Client: I have a DUF982 domain-containing protein from an unclassified Rhizobium, possibly just one domain of it, and an 88-residue minibinder.

The target sequence is MINWSNSVEIVFNPAREIRVISNLHDAAQCLLHRWPSKTGKAYSKARTACLNALEGHIPAYYAREAFIAAATEANILRSA

The starting design is MSIKEIEKKLKKARKEAEKLFDKIDEMDEDEKEIAKLEIAAIRHSAKELIIELYKKKGKNPDDVKKDGDSLPGKLMKFLDKVLEELNN

This is the structural model for those sequences.
């Protein structure tokens, strides 16, 4: 797993489930299967960044930053 | 993780990729981009599992490409095929 030095906490409604995301694979899974809205620009950028990071084209921390922006856009970011 | 648990996870990864492959003809471009991310995530996880599996068997993980008839070799070849179709 590509691990981030600092995890990201997100909250999924309506259950208010808190998820601690600490690597690219878990971030991709959230974007693919749990994301509340598929229409945001930051969401699309996060998918692309996670894909590029998983492919080894960009460093994992760039995908972390894109993921945080997407979580902020979706109003599910709890802490970073 | 035991060898049997690793092999079970690799078989599950294959089934997930097969579901995506069977749907490619029905996907629009947005769906294909999402599927690319899904395949990339599966491929990354599979590589990590194969490294652990080969170490447990006393094999060099770099030899997975040479083991084309093995479960790991067949899986990696299939994942590459699915990605190729998505990029078509």
């Amino acid at each position: 797993m590509i691990n981030w030095s600092n995890s990201v906490e997100i909250v999924f409604n309506p259950a208010r489930e808190i998820r601690v995301i600490s690597n690219l694979h878990d971030a991709a899974q959230c974007l693919l299967h749990r994301w509340p809205s598929k229409t945001g620009k930051a969401y699309s950028k996060a998918r692309t960044a996670c894909l590029n990071a998983l492919e080894g084209h960009i460093p994992a921390y760039y995908a972390r930053e894109a993921f945080i922006a997407a979580a902020t856009e979706a109003n599910i970011l709890r802490s970073a | 993780m035991s060898i049997k648990e690793i092999e079970k996870k690799l078989k599950k990864a294959r089934k997930e990729a097969e579901k995506l492959f069977d749907k490619i003809d029905e996907m629009d471009e947005d769906e294909k981009e999402i599927a690319k991310l899904e395949i990339a995530a599966i491929r990354h996880s599979a590589k990590e599992l194969i490294i652990e599996l080969y170490k447990k068997k006393g094999k060099n993980p770099d030899d997975v490409k040479k083991d084309g008839d093995s479960l790991p070799g067949k899986l990696m070849k299939f994942l590459d095929k699915v990605l190729e179709e998505l990029n078509n």

How does the binder sit?

Consultant: It docks through its second helix. Binder Leu37 nestles among target Ala28, Leu32, Arg47, Cys50 and Leu51. Around it, binder Ile34 lies against target Arg47, Lys36 against Leu51, Glu38 against Leu32 and Ala40 against Leu54. Further along, binder His44 touches target Met1, Ile2 and Leu54, and binder Glu48 hydrogen-bonds to the Met1 backbone. All structures and outcomes here come from computation, not experiment.

Client: For the first candidate, K36I+E38P+L83H, is predicted binding stronger or weaker?

Consultant: Much weaker, with no reliable docking. Originally, binder Lys36 and Glu38 meet target Leu51 and Leu32, while Leu83, on the binder's fourth helix, grazes target Glu55. Proline lacks the backbone NH a helix needs, so Pro38 is a suspect, but three simultaneous replacements prevent a verdict. The start remains the running best.

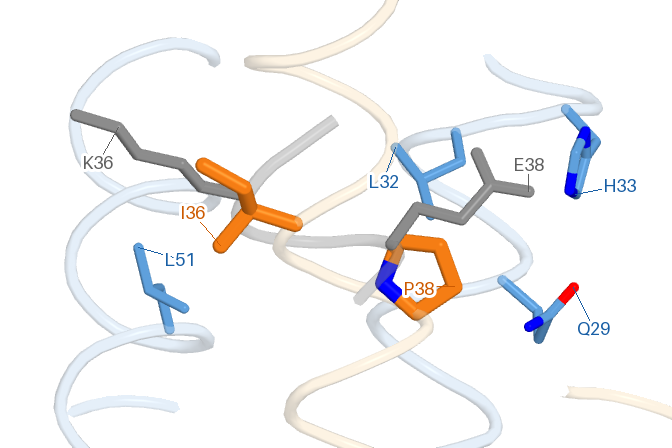
E38P and K36I are shown with target Gln29, Leu32, His33 and Leu51, with old side chains gray, new ones orange and target residues blue. Each close-up shows one of several predicted models, with close polar atoms joined by dashes; a bond that most other predictions lack is treated as absent in the text.

Client: Should I expect L37V+A40Y+H44L to boost binding?

Consultant: No, expect a steep decline, with no convincing placement. Valine shortens the binder's central Leu37, tyrosine adds bulk where Ala40 lies close to target Leu54, and leucine removes the His44 ring beside the target's N-terminus. Any of these could spoil the fit.

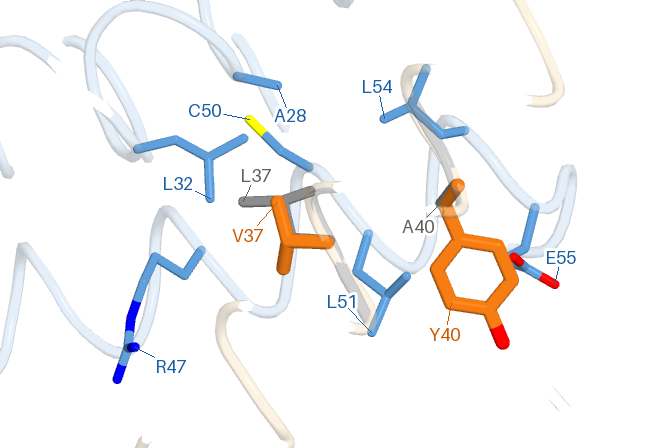
L37V and A40Y, laid onto the earlier pose, appear with target Leu32, Arg47, Leu51 and Leu54.

Client: Is predicted binding better after I34K+K59L+N60D, or not?

Consultant: Not better; about unchanged. Binder Lys34 keeps isoleucine's contact with target Arg47 and adds Leu32, but puts a positive charge beside that arginine. Meanwhile binder Asp30 and Glu33 gain salt bridges to Arg47, and Glu38 hydrogen-bonds to target Gln29, so gains and repulsion may cancel. Binder loop positions 59 and 60 have no lasting target contact either way. The start stays.

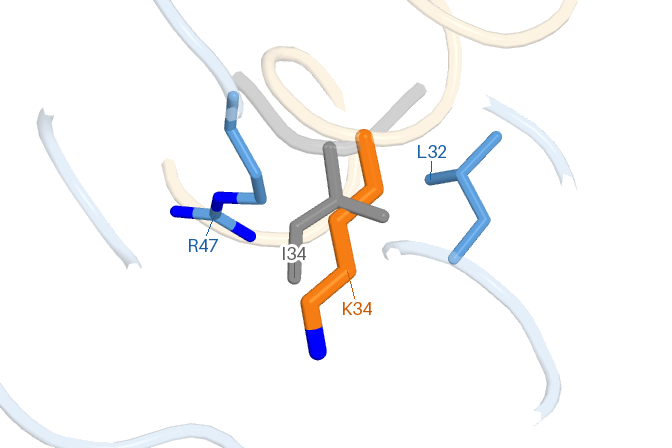
I34K is shown with target Leu32 and Arg47.

Client: True or false: H44R would boost the binder's predicted affinity.

Consultant: False; it drops sharply, and the binder finds no dependable position. Binder His44 fits against target Met1, Ile2 and Leu54, and a long, charged arginine is probably hard to accommodate on that nonpolar patch.

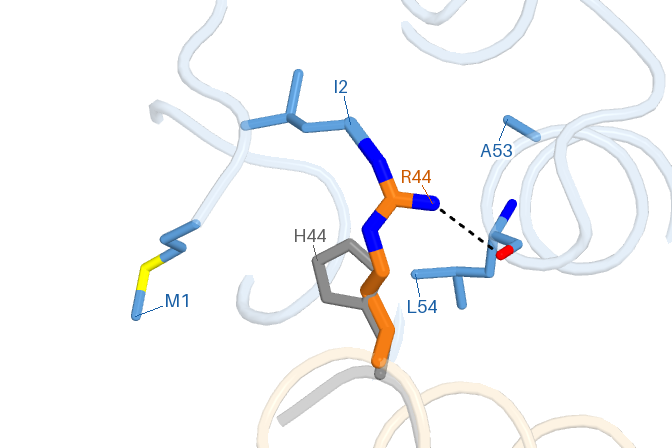
H44R is shown with target Met1, Ile2, Ala53 and Leu54.

Client: I'd welcome your opinion on whether L37F pushes modelled affinity up or down.

Consultant: Far down, leaving the docking uncertain. Binder Leu37 occupies the hollow lined by target Ala28, Leu32, Arg47, Cys50 and Leu51. Phenylalanine is hydrophobic too, so its larger, rigid ring is the likely problem.

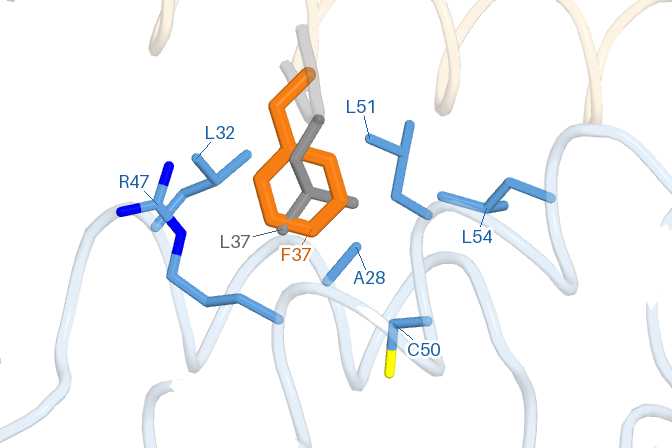
L37F is shown among target Ala28, Leu32, Arg47, Cys50, Leu51 and Leu54.

Client: Is L83F expected to be affinity-enhancing or affinity-reducing?

Consultant: Expected to be enhancing. Binder Leu83 only skims target Glu55, whereas Phe83 rests against both Glu55 and Leu51. The ring seems to span a gap from the fourth helix and cover more nonpolar surface. This becomes the running best.

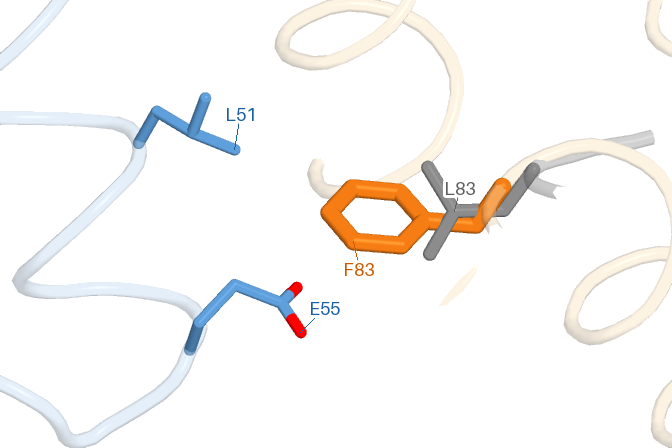
L83F is shown with target Leu51 and Glu55.

Client: Pick the word for predicted binding with E33F+I34L+F83M: stronger or weaker?

Consultant: Weaker, by a wide margin, and no clear complex emerges. Binder Glu33, which brushes target Leu51, becomes a bulky aromatic; Ile34 changes shape beside target Arg47; and position 83 gives up its ring against Leu51 and Glu55. Losing that ring plausibly contributes, though the effects can't be separated.

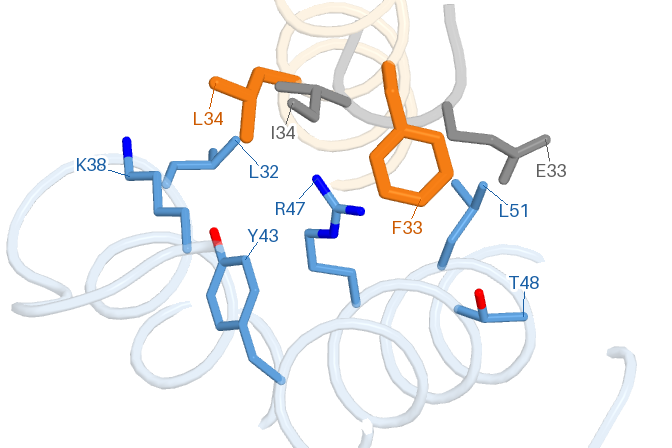
E33F and I34L are shown with target Leu32, Arg47, Thr48 and Leu51.

Client: Should I expect a boost from A41P+H44L+F83L?

Consultant: No, a large decline is likely, with no trustworthy binding arrangement. In the running best, binder Ala41 lightly touches target His25, Gln29 and Leu54, and His44 leans on Leu54. Proline could distort the docking helix, while F83L undoes the earlier gain. The share due to Leu44 is unknown.

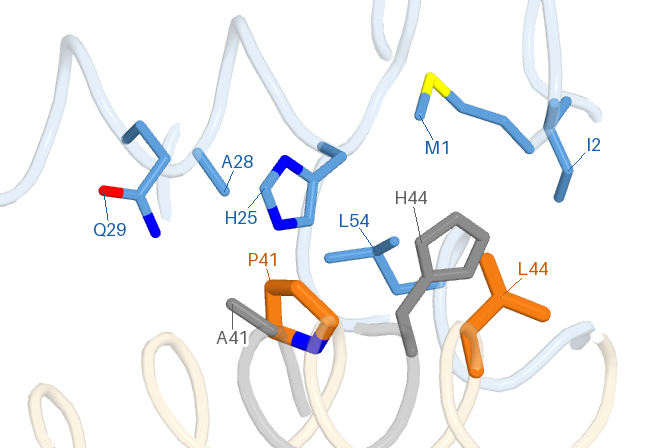
H44L and A41P are shown with target Met1, His25, Ala28, Gln29 and Leu54.

Client: Does D30Q+L37E+E48G give better predicted binding, or not?

Consultant: Not. It's far worse, and the docking is unresolved. Glu37 would bury a charge in the largely nonpolar hollow that binder Leu37 fills. Gly48 removes the side chain that bonds to the target's Met1 backbone, and Gln30 neutralizes a binder acid near target Arg47. I suspect the buried charge most, but it isn't isolated.

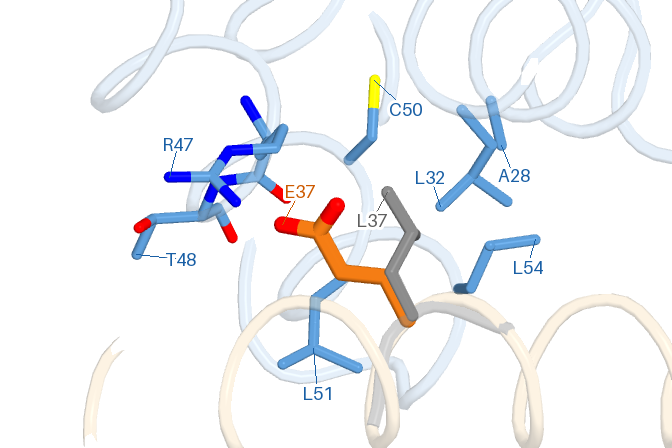
L37E, laid onto the earlier pose, appears with target Ala28, Leu32, Arg47, Cys50 and Leu51.

Client: True or false: E38Q would raise computed affinity.

Consultant: False; it stays about level. Binder Gln38 lies against target Leu32 just as glutamate does, suggesting that this contact uses the side chain's carbon stem more than its charge. The running best keeps Glu38.

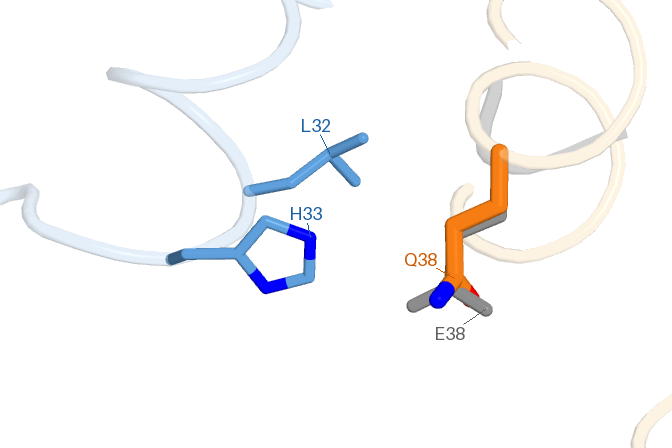
E38Q is shown with target Leu32 and His33.

Client: In your opinion, does E33Y+S45T+E48Q move predicted affinity up or down?

Consultant: Down, a long way, with no credible docking. Binder Glu33 and Ser45 have only glancing contacts, with target Leu51 and His25 respectively, and glutamine could in principle keep Glu48's hydrogen bond to target Met1. These contacts don't explain so large a loss.

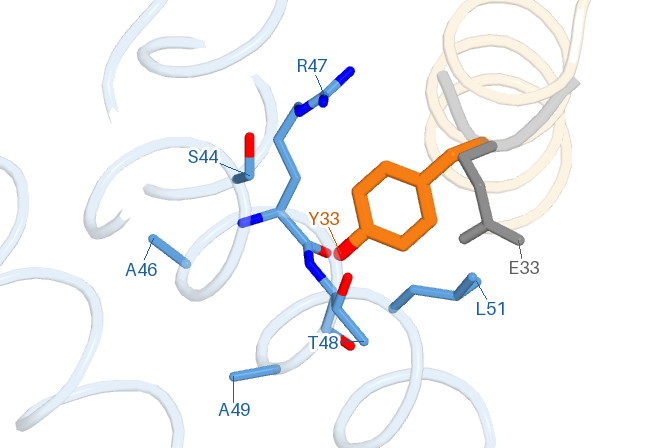
E33Y, laid onto the earlier pose, appears with target Ser44, Arg47, Thr48 and Leu51.

Client: Would H44T be expected to enhance affinity or reduce it?

Consultant: Expected to enhance it. Binder Thr44 retains histidine's contact with target Leu54 and adds His25, and neighbouring binder Ser45 now settles against His25 too. A smaller side chain may let this stretch of helix approach more closely. The running best now carries Thr44 and Phe83.

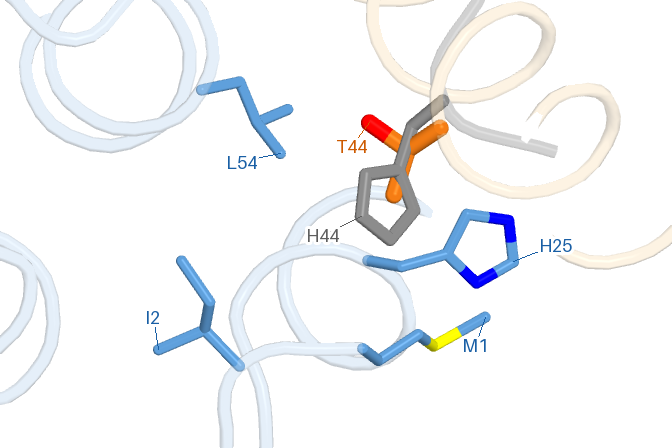
H44T is shown with target Met1, Ile2, His25 and Leu54.

Client: With A41L+T44S+S45V, is modelled binding stronger or weaker?

Consultant: Stronger. Binder Ala41 offers a backbone hydrogen bond to target His25; Leu41 instead presses against His25, Ala28 and Gln29. Binder Ser44 gives up threonine's Leu54 contact but hydrogen-bonds to His25, and Val45 replaces serine against that same ring. Together they seem to give His25 both nonpolar cover and a polar partner, though none can take sole credit. All three join the running best.

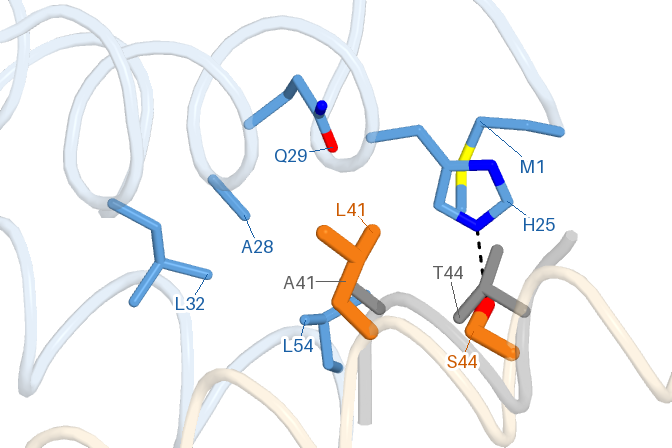
A41L and T44S are shown with target His25, Ala28, Gln29 and Leu54.

Client: Should I expect E38I+A40H+S44I to strengthen binding?

Consultant: No, expect a major decline, with the binder docked differently. In the running best, binder Glu38 touches target Leu32 and hydrogen-bonds to His33, Ala40 meets Leu54, and Ser44 bonds to His25. Now Ile38 lands on target Leu54, His40 on Leu32 and Ile44 on Arg47. Lost hydrogen bonds and extra bulk may together disfavor the original arrangement.

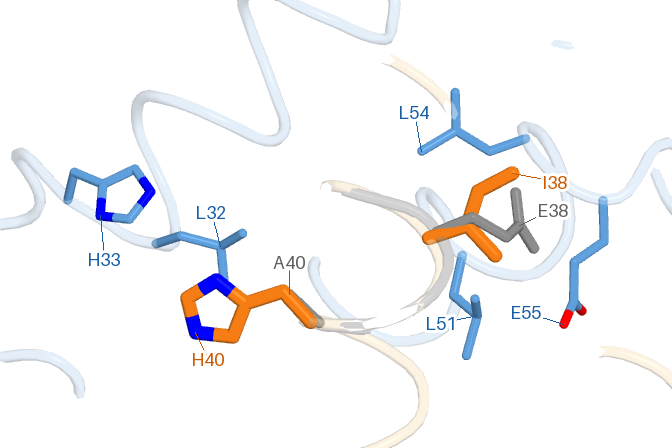
E38I and A40H, with the old binder laid onto the new pose, appear with target Leu32, His33, Leu51 and Leu54.

Client: After L37A+E38A+S44L, is computed binding better, or not?

Consultant: Not. It's much worse, and the binder has no well-defined seat. Ala37 is too short to fill the hollow around target Cys50, Ala38 loses the reach to Leu32 and His33, and Leu44 cannot make serine's hydrogen bond to His25. Each could contribute.

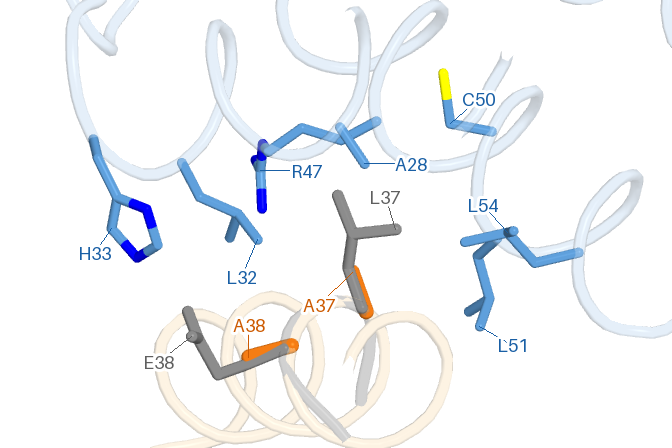
L37A and E38A, laid onto the earlier pose, appear with target Ala28, Leu32, His33, Cys50 and Leu51.

Client: True or false: V45Y would increase predicted affinity.

Consultant: False; it falls heavily. Binder Val45 sits against target His25, whereas Tyr45 holds no consistent target contact. The bigger ring apparently can't use valine's spot, although one lost contact may not account for the whole drop.

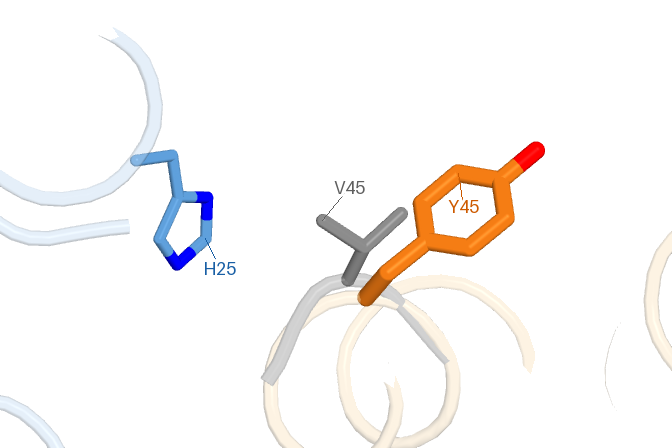
V45Y is shown with target His25.

Client: What is your view on E33M: does expected affinity go up or down?

Consultant: Neither direction, it seems. Binder Glu33 only grazes target Arg47, while Met33 reaches target Thr48 and Leu51. However, binder Leu37 loses its contact with target Ala28, so a gain at the rim may be offset at the center. Glu33 stays.

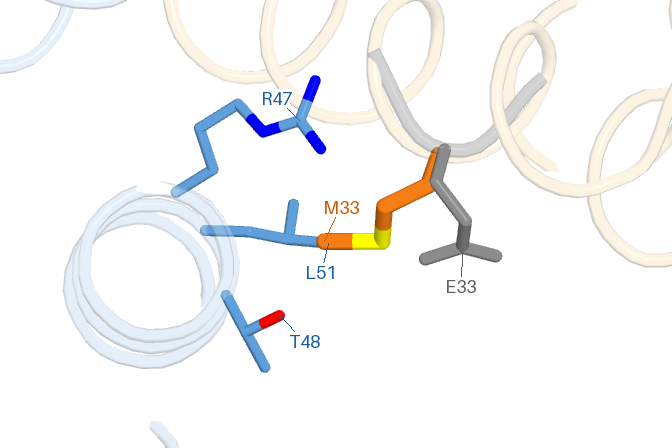
E33M is shown with target Arg47, Thr48 and Leu51.

Client: Which design is best overall?

Consultant: The one carrying A41L+H44S+S45V+L83F. It is predicted to bind far better than the start, and its interface is modelled with confidence.

Its sequence is MSIKEIEKKLKKARKEAEKLFDKIDEMDEDEKEIAKLEIALIRSVAKELIIELYKKKGKNPDDVKKDGDSLPGKLMKFLDKVFEELNN

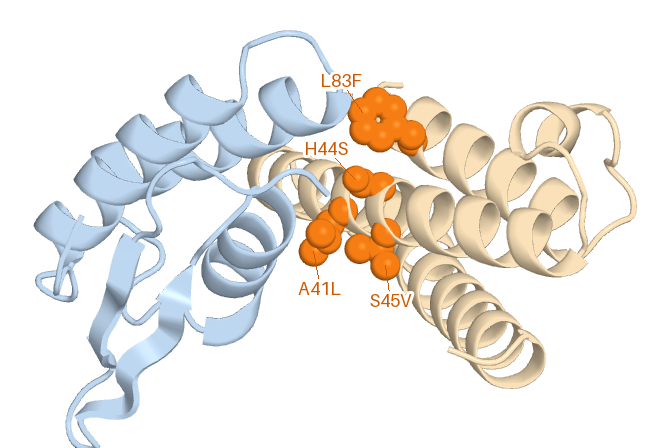
The whole final complex is shown with the target pale blue, the binder pale orange and side chains that differ from the start as orange spheres.

Client: So what does this target want from a binder?

Consultant: The predictions favor a helix laid across the target's mostly helical, largely nonpolar site. At its center they favor binder Leu37, in the hollow between target Ala28, Leu32, Arg47, Cys50 and Leu51. Phenylalanine there fares badly alone, and valine, alanine and glutamate appear only in poor combinations.

Around target His25, they favor a small hydroxyl side chain at binder position 44, threonine or serine, with serine accompanied by aliphatic Leu41 and Val45. At binder position 83, an aromatic ring covering target Leu51 and Glu55 beats leucine.

The best model also keeps binder Ile34 on target Arg47, Lys36 on Leu51 and little Ala40 on Leu54. Its polar links run from binder Glu38 to target His33, Arg43 to Glu55 and Glu48 to the Met1 backbone, though their individual value is unproven. Glutamine at binder position 38 or methionine at 33 makes little predicted difference where tried.

The predictions argue against arginine at binder position 44 and tyrosine at 45 and, less directly, against proline in the docking helix, bulk at 40 and large hydrophobic side chains at 44. Extra size appears to help only where there is room to fill.